# Reshaping a minibinder for a Halobellus LUD domain-containing protein

The target is a LUD domain-containing protein from Halobellus: MKTDSVDDFASSLSEAGGEYTRTTAREFETALSAAVELPAVGAPLGLDSVSLGGTDVQLPPTPRLLLEAETGVTRVHGGVIEHGSFVIRSDETGTEPVSLYPPKHVGVLRASDLHDDFDATASWLDGEFQSGRDSAVVATGASATADMGKIVDGVHGPQTVHAIILTDR

The starting minibinder is: SRRLVLYIHVDPKKVKIIRFRKKNGEFTIDIYAKEEVAEEIAEQIREEYPDVEVEILKDDKGEAVVRVRQKKILLLAIPKEPQ

Folding the sequences together gives this model.
């Protein structure tokens, strides 16, 4: 894995107002604890080497937990190097609402999931839709939140975002 | 299968959330931005892609969503050199 790609992504993310931690699978729980503000809700990460089990992050997400949480913790399925964007695949475990509704989003991504730019991301999304997926989110930096729900069914982009980047994955 | 890629020119930091959805055979992209940015994006899309359905949904606090709908797969790209 090239450290140049991680450095470039982290730089772009920081310029978009996001925070990041580079870590390894072994040190993941320490990085997670430092990034999370409680109460925290999560969706399963779908990774072999790290999980939210045994942490202070509550699962599964329920509507009450989503409204009460300070932090949502999810897998991030891709990072867009050029813009510092998160690519988040929807699933049945609540990943999308957990990433959007709490005021802080902590996204866990593998260095191997970085894409160069939006064109590469569009190619990836095309494959996802052809395989039967029916939604995804691309989120760039922190967002204004409060009244998005009045526009489109309660979407509240997070006020702060933090990438935990697994450099050894 | 047929698909449409929308190319828009915008500072990517001004477009915080883009949601892609497929429902009932229709594809939707919702582009979240401040009202003035949303108006610029909608204008670009209407001019460059006249067959695409575009609307702007606004709130009373200056936030907006550009909603784009089409019967074929919709994707979005923001080229490296935005205007």
């Amino acid at each position: 894995m090239k450290t140049d790609s991680v450095d470039d992504f982290a730089s772009s993310l920081s310029e978009a107002g996001g925070e990041y931690t580079r870590t390894t699978a072994r040190e993941f729980e320490t990085a997670l604890s430092a990034a999370v503000e409680l109460p925290a809700v999560g969706a399963p990460l779908g990774l072999d080497s790290v999980s939210l089990g045994g942490t202070d992050v509550q699962l599964p997400p329920t509507p009450r937990l989503l409204l009460e949480a300070e932090t949502g913790v999810t897998r991030v399925h891709g990072g867009v190097i050029e813009h510092g964007s998160f690519v988040i695949r929807s699933d049945e475990t609540g990943t999308e609402p957990v990433s959007l509704y709490p005021p802080k989003h902590v996204g866990v991504l593998r260095a191997s999931d970085l894409h160069d730019d939006f064109d590469a991301t569009a190619s990836w999304l095309d494959g996802e839709f052809q395989s039967g997926r029916d939604s995804a989110v691309v989120a760039t930096g922190a967002s204004a939140t409060a009244d998005m729900g009045k526009i489109v069914d309660g979407v509240h982009g997070p006020q702060t975002v933090h990438a935990i980047i697994l450099t050894d994955r | 299968s047929r698909r449409l890629v929308l190319y828009i020119h915008v500072d990517p930091k001004k477009v915080k959330i883009i949601r892609f959805r497929k429902k009932n055979g229709e594809f939707t992209i919702d582009i979240y931005a401040k009202e003035e940015v949303a108006e610029e994006i909608a204008e670009q899309i209407r001019e460059e892609y006249p067959d695409v359905e575009v609307e702007i949904l606004k709130d009373d606090k200056g936030e907006a969503v550009v909603r784009v709908r089409q019967k074929k797969i919709l994707l979005l790209a923001i080229p490296k050199e935005p205007q």

All structures and outcomes here are predicted rather than measured, so real binding may differ.

## Strands 1 and 2 and the loop between them

Round 1 pairs R3->Q in binder strand 1 with I17->V in strand 2, and predicted affinity falls. Glutamine still rests against target D126 but cannot keep arginine's salt bridge. Valine, like the isoleucine before it, only grazes target V137 through A139. The lost charge pair is a plausible cause, though the mutations are not separated. The starting design remains the current lead.

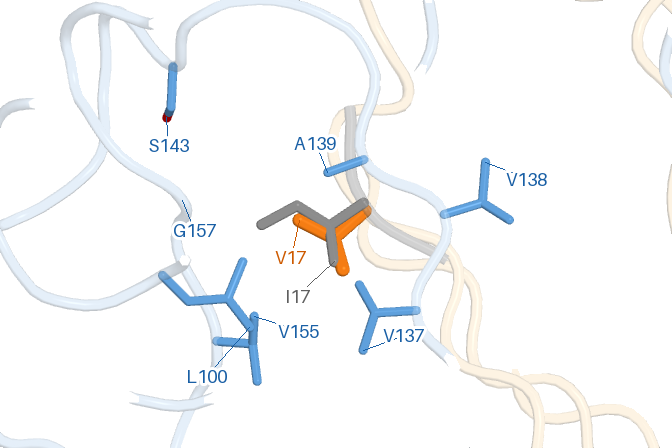
I17->V near target V137, V138, A139 and V155, with the old side chain gray, the new one orange and target residues blue. Here and below, any dashes link polar atoms that lie close in one sampled model; a bond that most other predictions lack is treated as absent in the text.

Round 2, with loop mutations S1->L and P12->N, underperforms in silico. Neither residue at binder position 1 settles against the target. Proline leans on target H83, whereas asparagine finds no lasting partner, which may account for the decline.

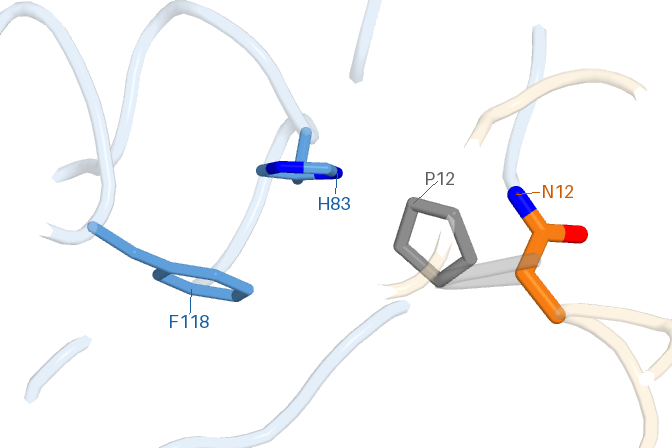
P12->N with target H83 and F118.

In round 3, K16->S in the loop and L75->V in strand 6 leave predicted affinity about level and are not kept. Serine retains the backbone hydrogen bond to target T140 but lets go of A142. Valine still reaches target A122 but no longer L125, D126 or F129. The contacts do not explain why these losses cost so little.

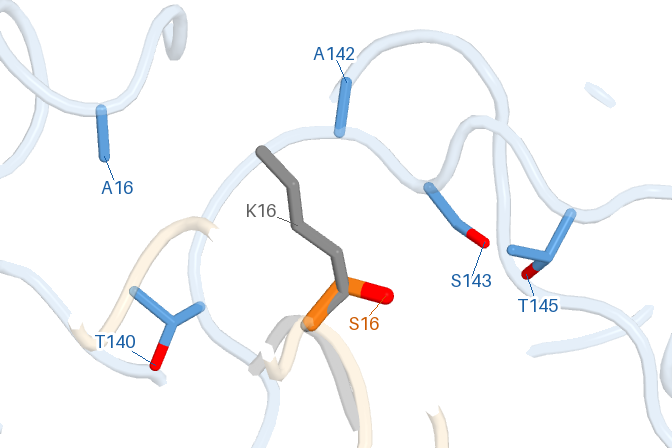
K16->S beside target T140, A142 and S143.

Round 4 makes K13->F in the same loop, and the modelled interaction gets stronger. Lysine lies against target E15 without forming a salt bridge, while phenylalanine covers both E15 and A16. This helical patch seems to offer more to a broad nonpolar ring than to a positive charge. F13 joins the current lead.

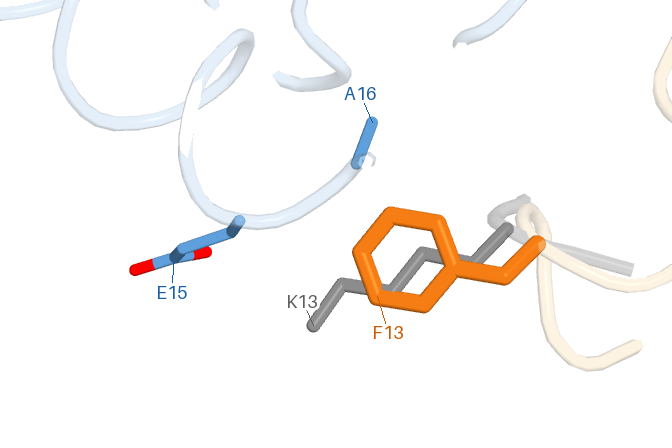
K13->F against target E15 and A16.

## Around the target helix bearing D126 and F129

The combination in round 5, F20->W in strand 2 and V65->I in strand 5, is disfavored by the calculation. Tryptophan preserves the backbone pairing with target A136 but loses packing against L125 and A136. Isoleucine keeps target I151 and loses V152. The salt bridge from binder R3 also disappears, so the added bulk may shift how the binder sits.

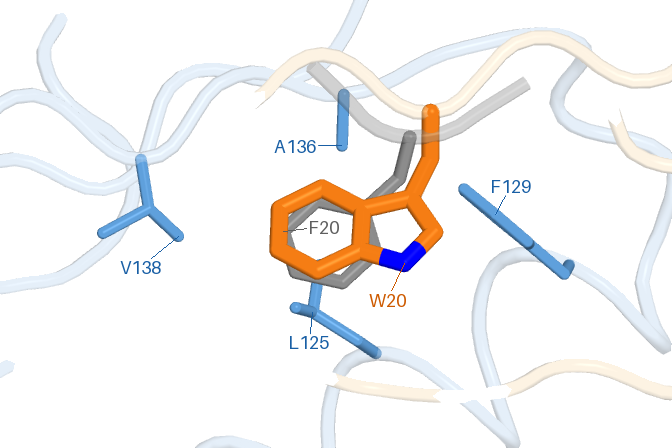
F20->W among target L125, F129, A136 and V138.

Round 6 tries R3->I alone, which is computed to be unfavorable. Isoleucine touches target A122 and D126, but the salt bridge is gone, and binder L75 slips off D126 as well. Together with round 1, this suggests that the aspartate needs a positive partner and that packing is a poor substitute.

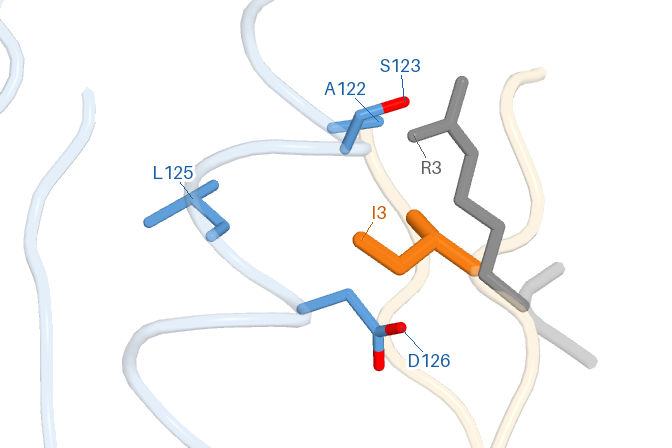
R3->I near target A122 and D126, with the old binder laid onto the new pose.

When round 7 combines R3->I with F27->A in strand 3, the modelled interaction gets weaker. The salt bridge is again missing, and alanine cannot reach target F129 as the ring did. Since R3->I is unfavorable by itself, the cost of removing the ring remains uncertain.

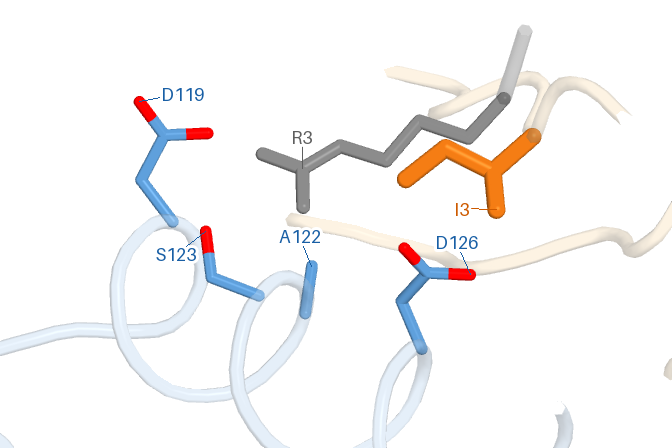
R3->I alongside target D119, A122, S123 and D126.

## The binder's sheet and its flanking loops

Round 8 brings Y32->F in strand 3, with essentially no change in predicted affinity. Without its hydroxyl, the ring adds target V152 to its contacts with M148 and V155, while binder R21 switches its salt bridge from target D153 to E96. The hydroxyl looks dispensable on this nonpolar patch, but the current lead keeps tyrosine.

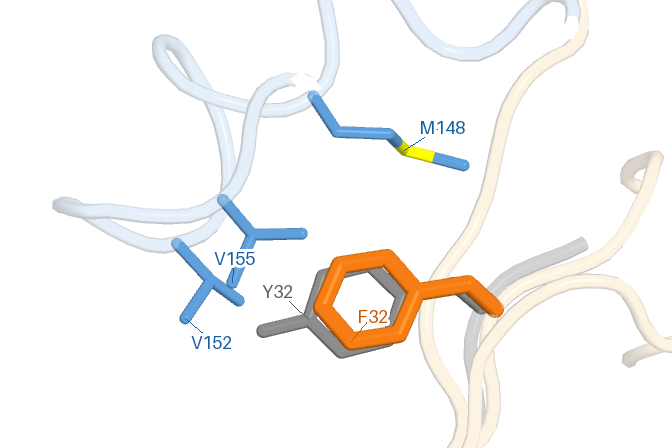
Y32->F facing target M148, V152 and V155.

With R67->Q in strand 5 and K80->F in the C-terminal loop, round 9 underperforms in silico. Glutamine gives up arginine's glancing contact with target V152 and D153. Phenylalanine only brushes target E82, where lysine sat closely. Both mutations remove positive charge near acidic residues, a possible reason for the loss.

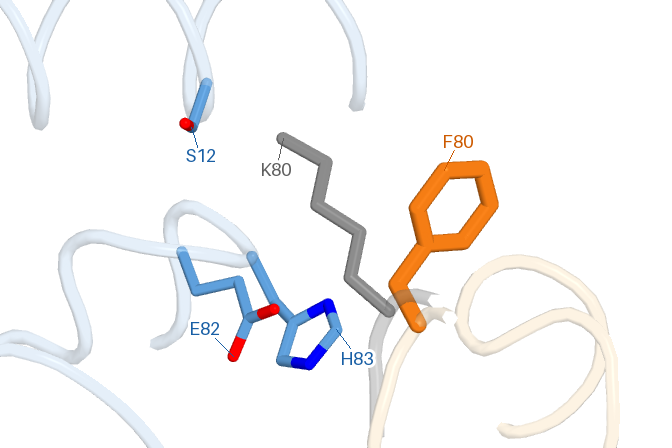
K80->F near target S12, E82 and H83.

In round 10, F20->Y in strand 2 is computed to be roughly neutral and is not adopted. Tyrosine holds on to target F129 and A136, backbone hydrogen bond included, but loses L125 and V138. Those latter contacts are apparently not essential.

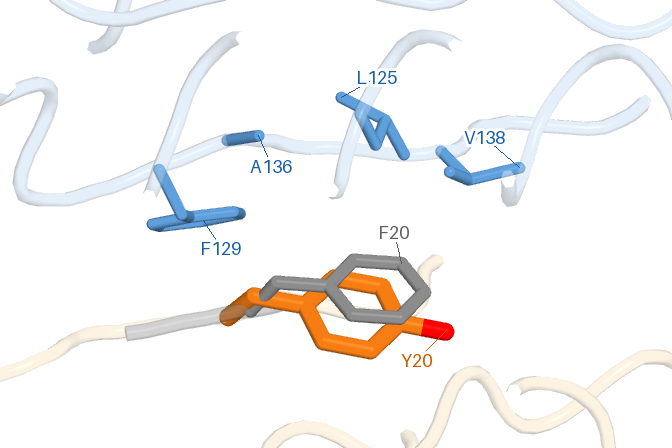
F20->Y with target L125, F129, A136 and V138.

Round 11 introduces R21->N in strand 2 and I78->K in the C-terminal loop, and predicted affinity falls sharply. Asparagine loses the salt bridge to target D153 and merely skims D134 and S135. Lysine abandons isoleucine's hydrophobic contact with target F118. Either could matter, and the binder also loses the hydrogen bond from its K16 to target A142.

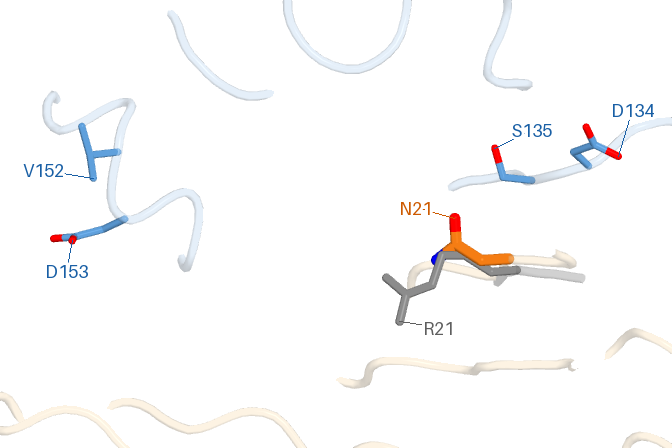
R21->N near target D134, S135 and D153.

After R19->M in strand 2 and I73->V in strand 6, the modelled interaction in round 12 is about as strong as before. Methionine trades the salt bridge with target E96 for packing on V137, and valine withdraws from target Q130. Binder R21 turns from target D153 to E96, perhaps compensating. Neither mutation is retained.

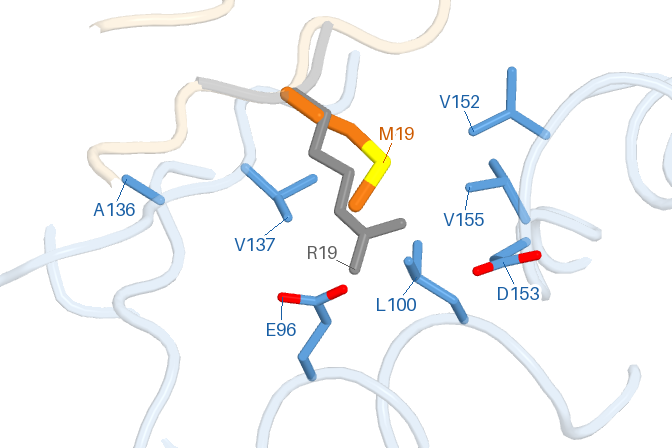
R19->M among target E96, V137, D153 and V155.

## The target loop from M148 to V155

Round 13 combines I41->V in the binder's first helix with E63->N in strand 5, and the calculation favors it. Position 41 makes no persistent target contact either way. Glutamate only skirts target T145 and I151, whereas asparagine settles against M148. A neutral amide may suit this greasy loop better than a carboxylate, although an internal effect of V41 cannot be excluded. Both are carried forward.

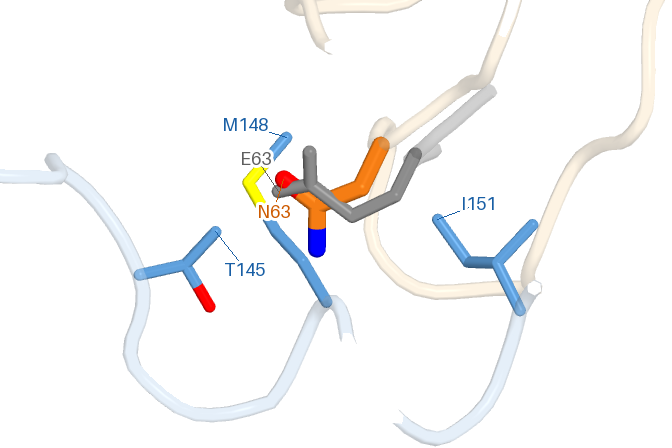
E63->N beside target T145, M148 and I151.

In round 14, Y32->F returns with A77->V in strand 6, and predicted affinity rises. The ring again spans target M148, V152 and V155, while valine keeps alanine's contact with target F118 and extends to D119. Because Y32->F alone was neutral, valine's extra reach is the likelier contributor, though that comparison used an earlier lead. Both enter the current lead.

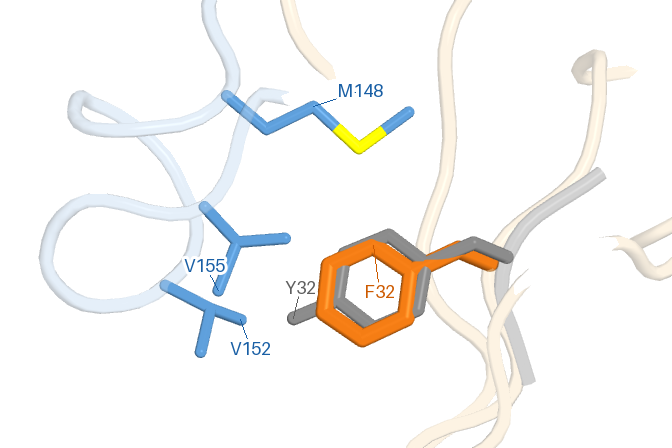
Y32->F against target M148, V152 and V155.

Round 15 changes the same position with F32->T, which is computed to be unfavorable. The short, polar threonine keeps none of the ring's contacts with target M148, V152 and V155. With tyrosine and phenylalanine performing alike, the patch seems to need a large side chain with a nonpolar face. F32 stays.

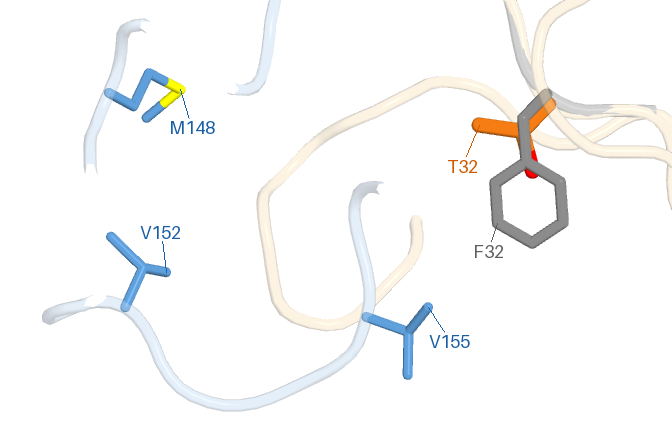
F32->T opposite target M148, V152 and V155.

## The surface around target F129

F27->W in strand 3, the mutation of round 16, outperforms the current lead in silico. Tryptophan maintains the contact with target F129 and also reaches D134 in the adjoining loop. Its broader ring probably covers this surface better, even though binder F20 loses touch with target V138. W27 is kept.

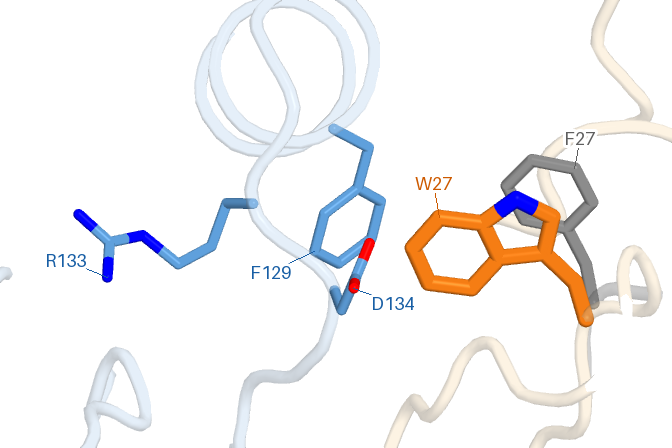
F27->W near target F129, R133 and D134.

Round 17 tests I73->M in strand 6 with P79->H in the C-terminal loop, and predicted affinity holds steady. Methionine lies on target F129 and Q130 just as isoleucine does. Histidine adds a hydrogen bond to target D119 where proline had no stable contact, but binder K80 leaves target E82, possibly cancelling the gain. The pair is set aside.

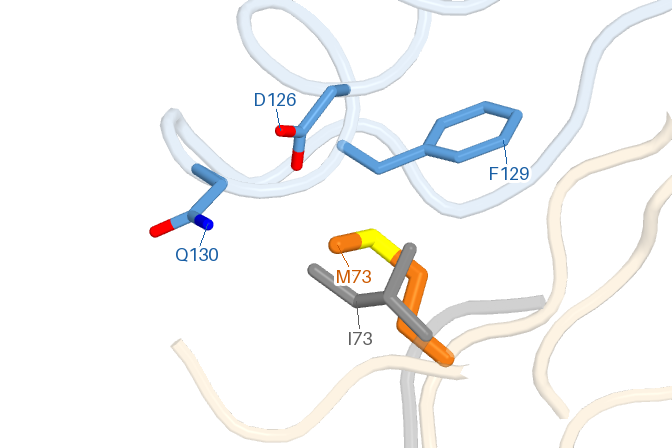
I73->M beside target D126, F129 and Q130.

## The interface as a whole

The best design is the one from round 16, carrying K13->F, F27->W, Y32->F, I41->V, E63->N and A77->V. It far outperforms the starting design in silico, and its interface is predicted with confidence.

Its sequence is: SRRLVLYIHVDPFKVKIIRFRKKNGEWTIDIFAKEEVAEEVAEQIREEYPDVEVEILKDDKGNAVVRVRQKKILLLVIPKEPQ

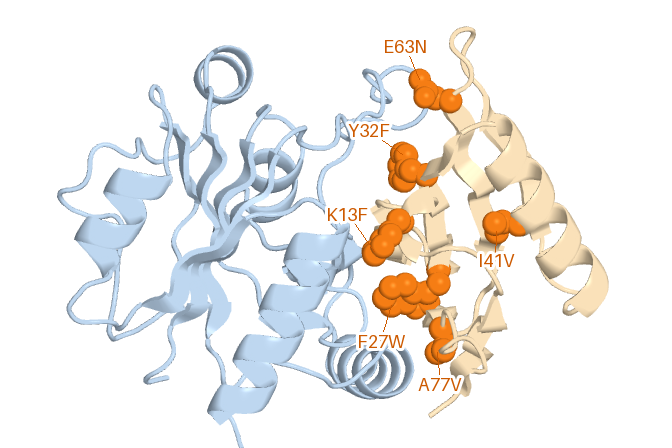
The final complex, with the target pale blue, the binder pale orange and side chains that differ from the start shown as orange spheres.

The predictions favor a binder that pairs edge to edge with the target's strand, using backbone hydrogen bonds from binder K16, I18, F20 and K22 to target T140, V138, A136 and D134. Around that spine they favor aromatic rings: binder F13 on target E15 and A16, phenylalanine or tyrosine at binder position 20 against target F129, binder W27 across target F129 and D134, and a ring at binder position 32 on target M148, V152 and V155. Aliphatic side chains complete the modelled interface, with binder L57 and V65 on target I151, and binder V77 and I78 on target F118.

The calculation also prefers a positive charge at binder position 3, facing target D126, and disfavors a small polar residue at binder position 32. On the less certain evidence of paired mutations, it argues against enlarging binder positions 20 and 65 together, replacing binder P12, or stripping the charges from binder R67 and K80. The largest predicted penalty comes from giving up binder R21 and I78 at once.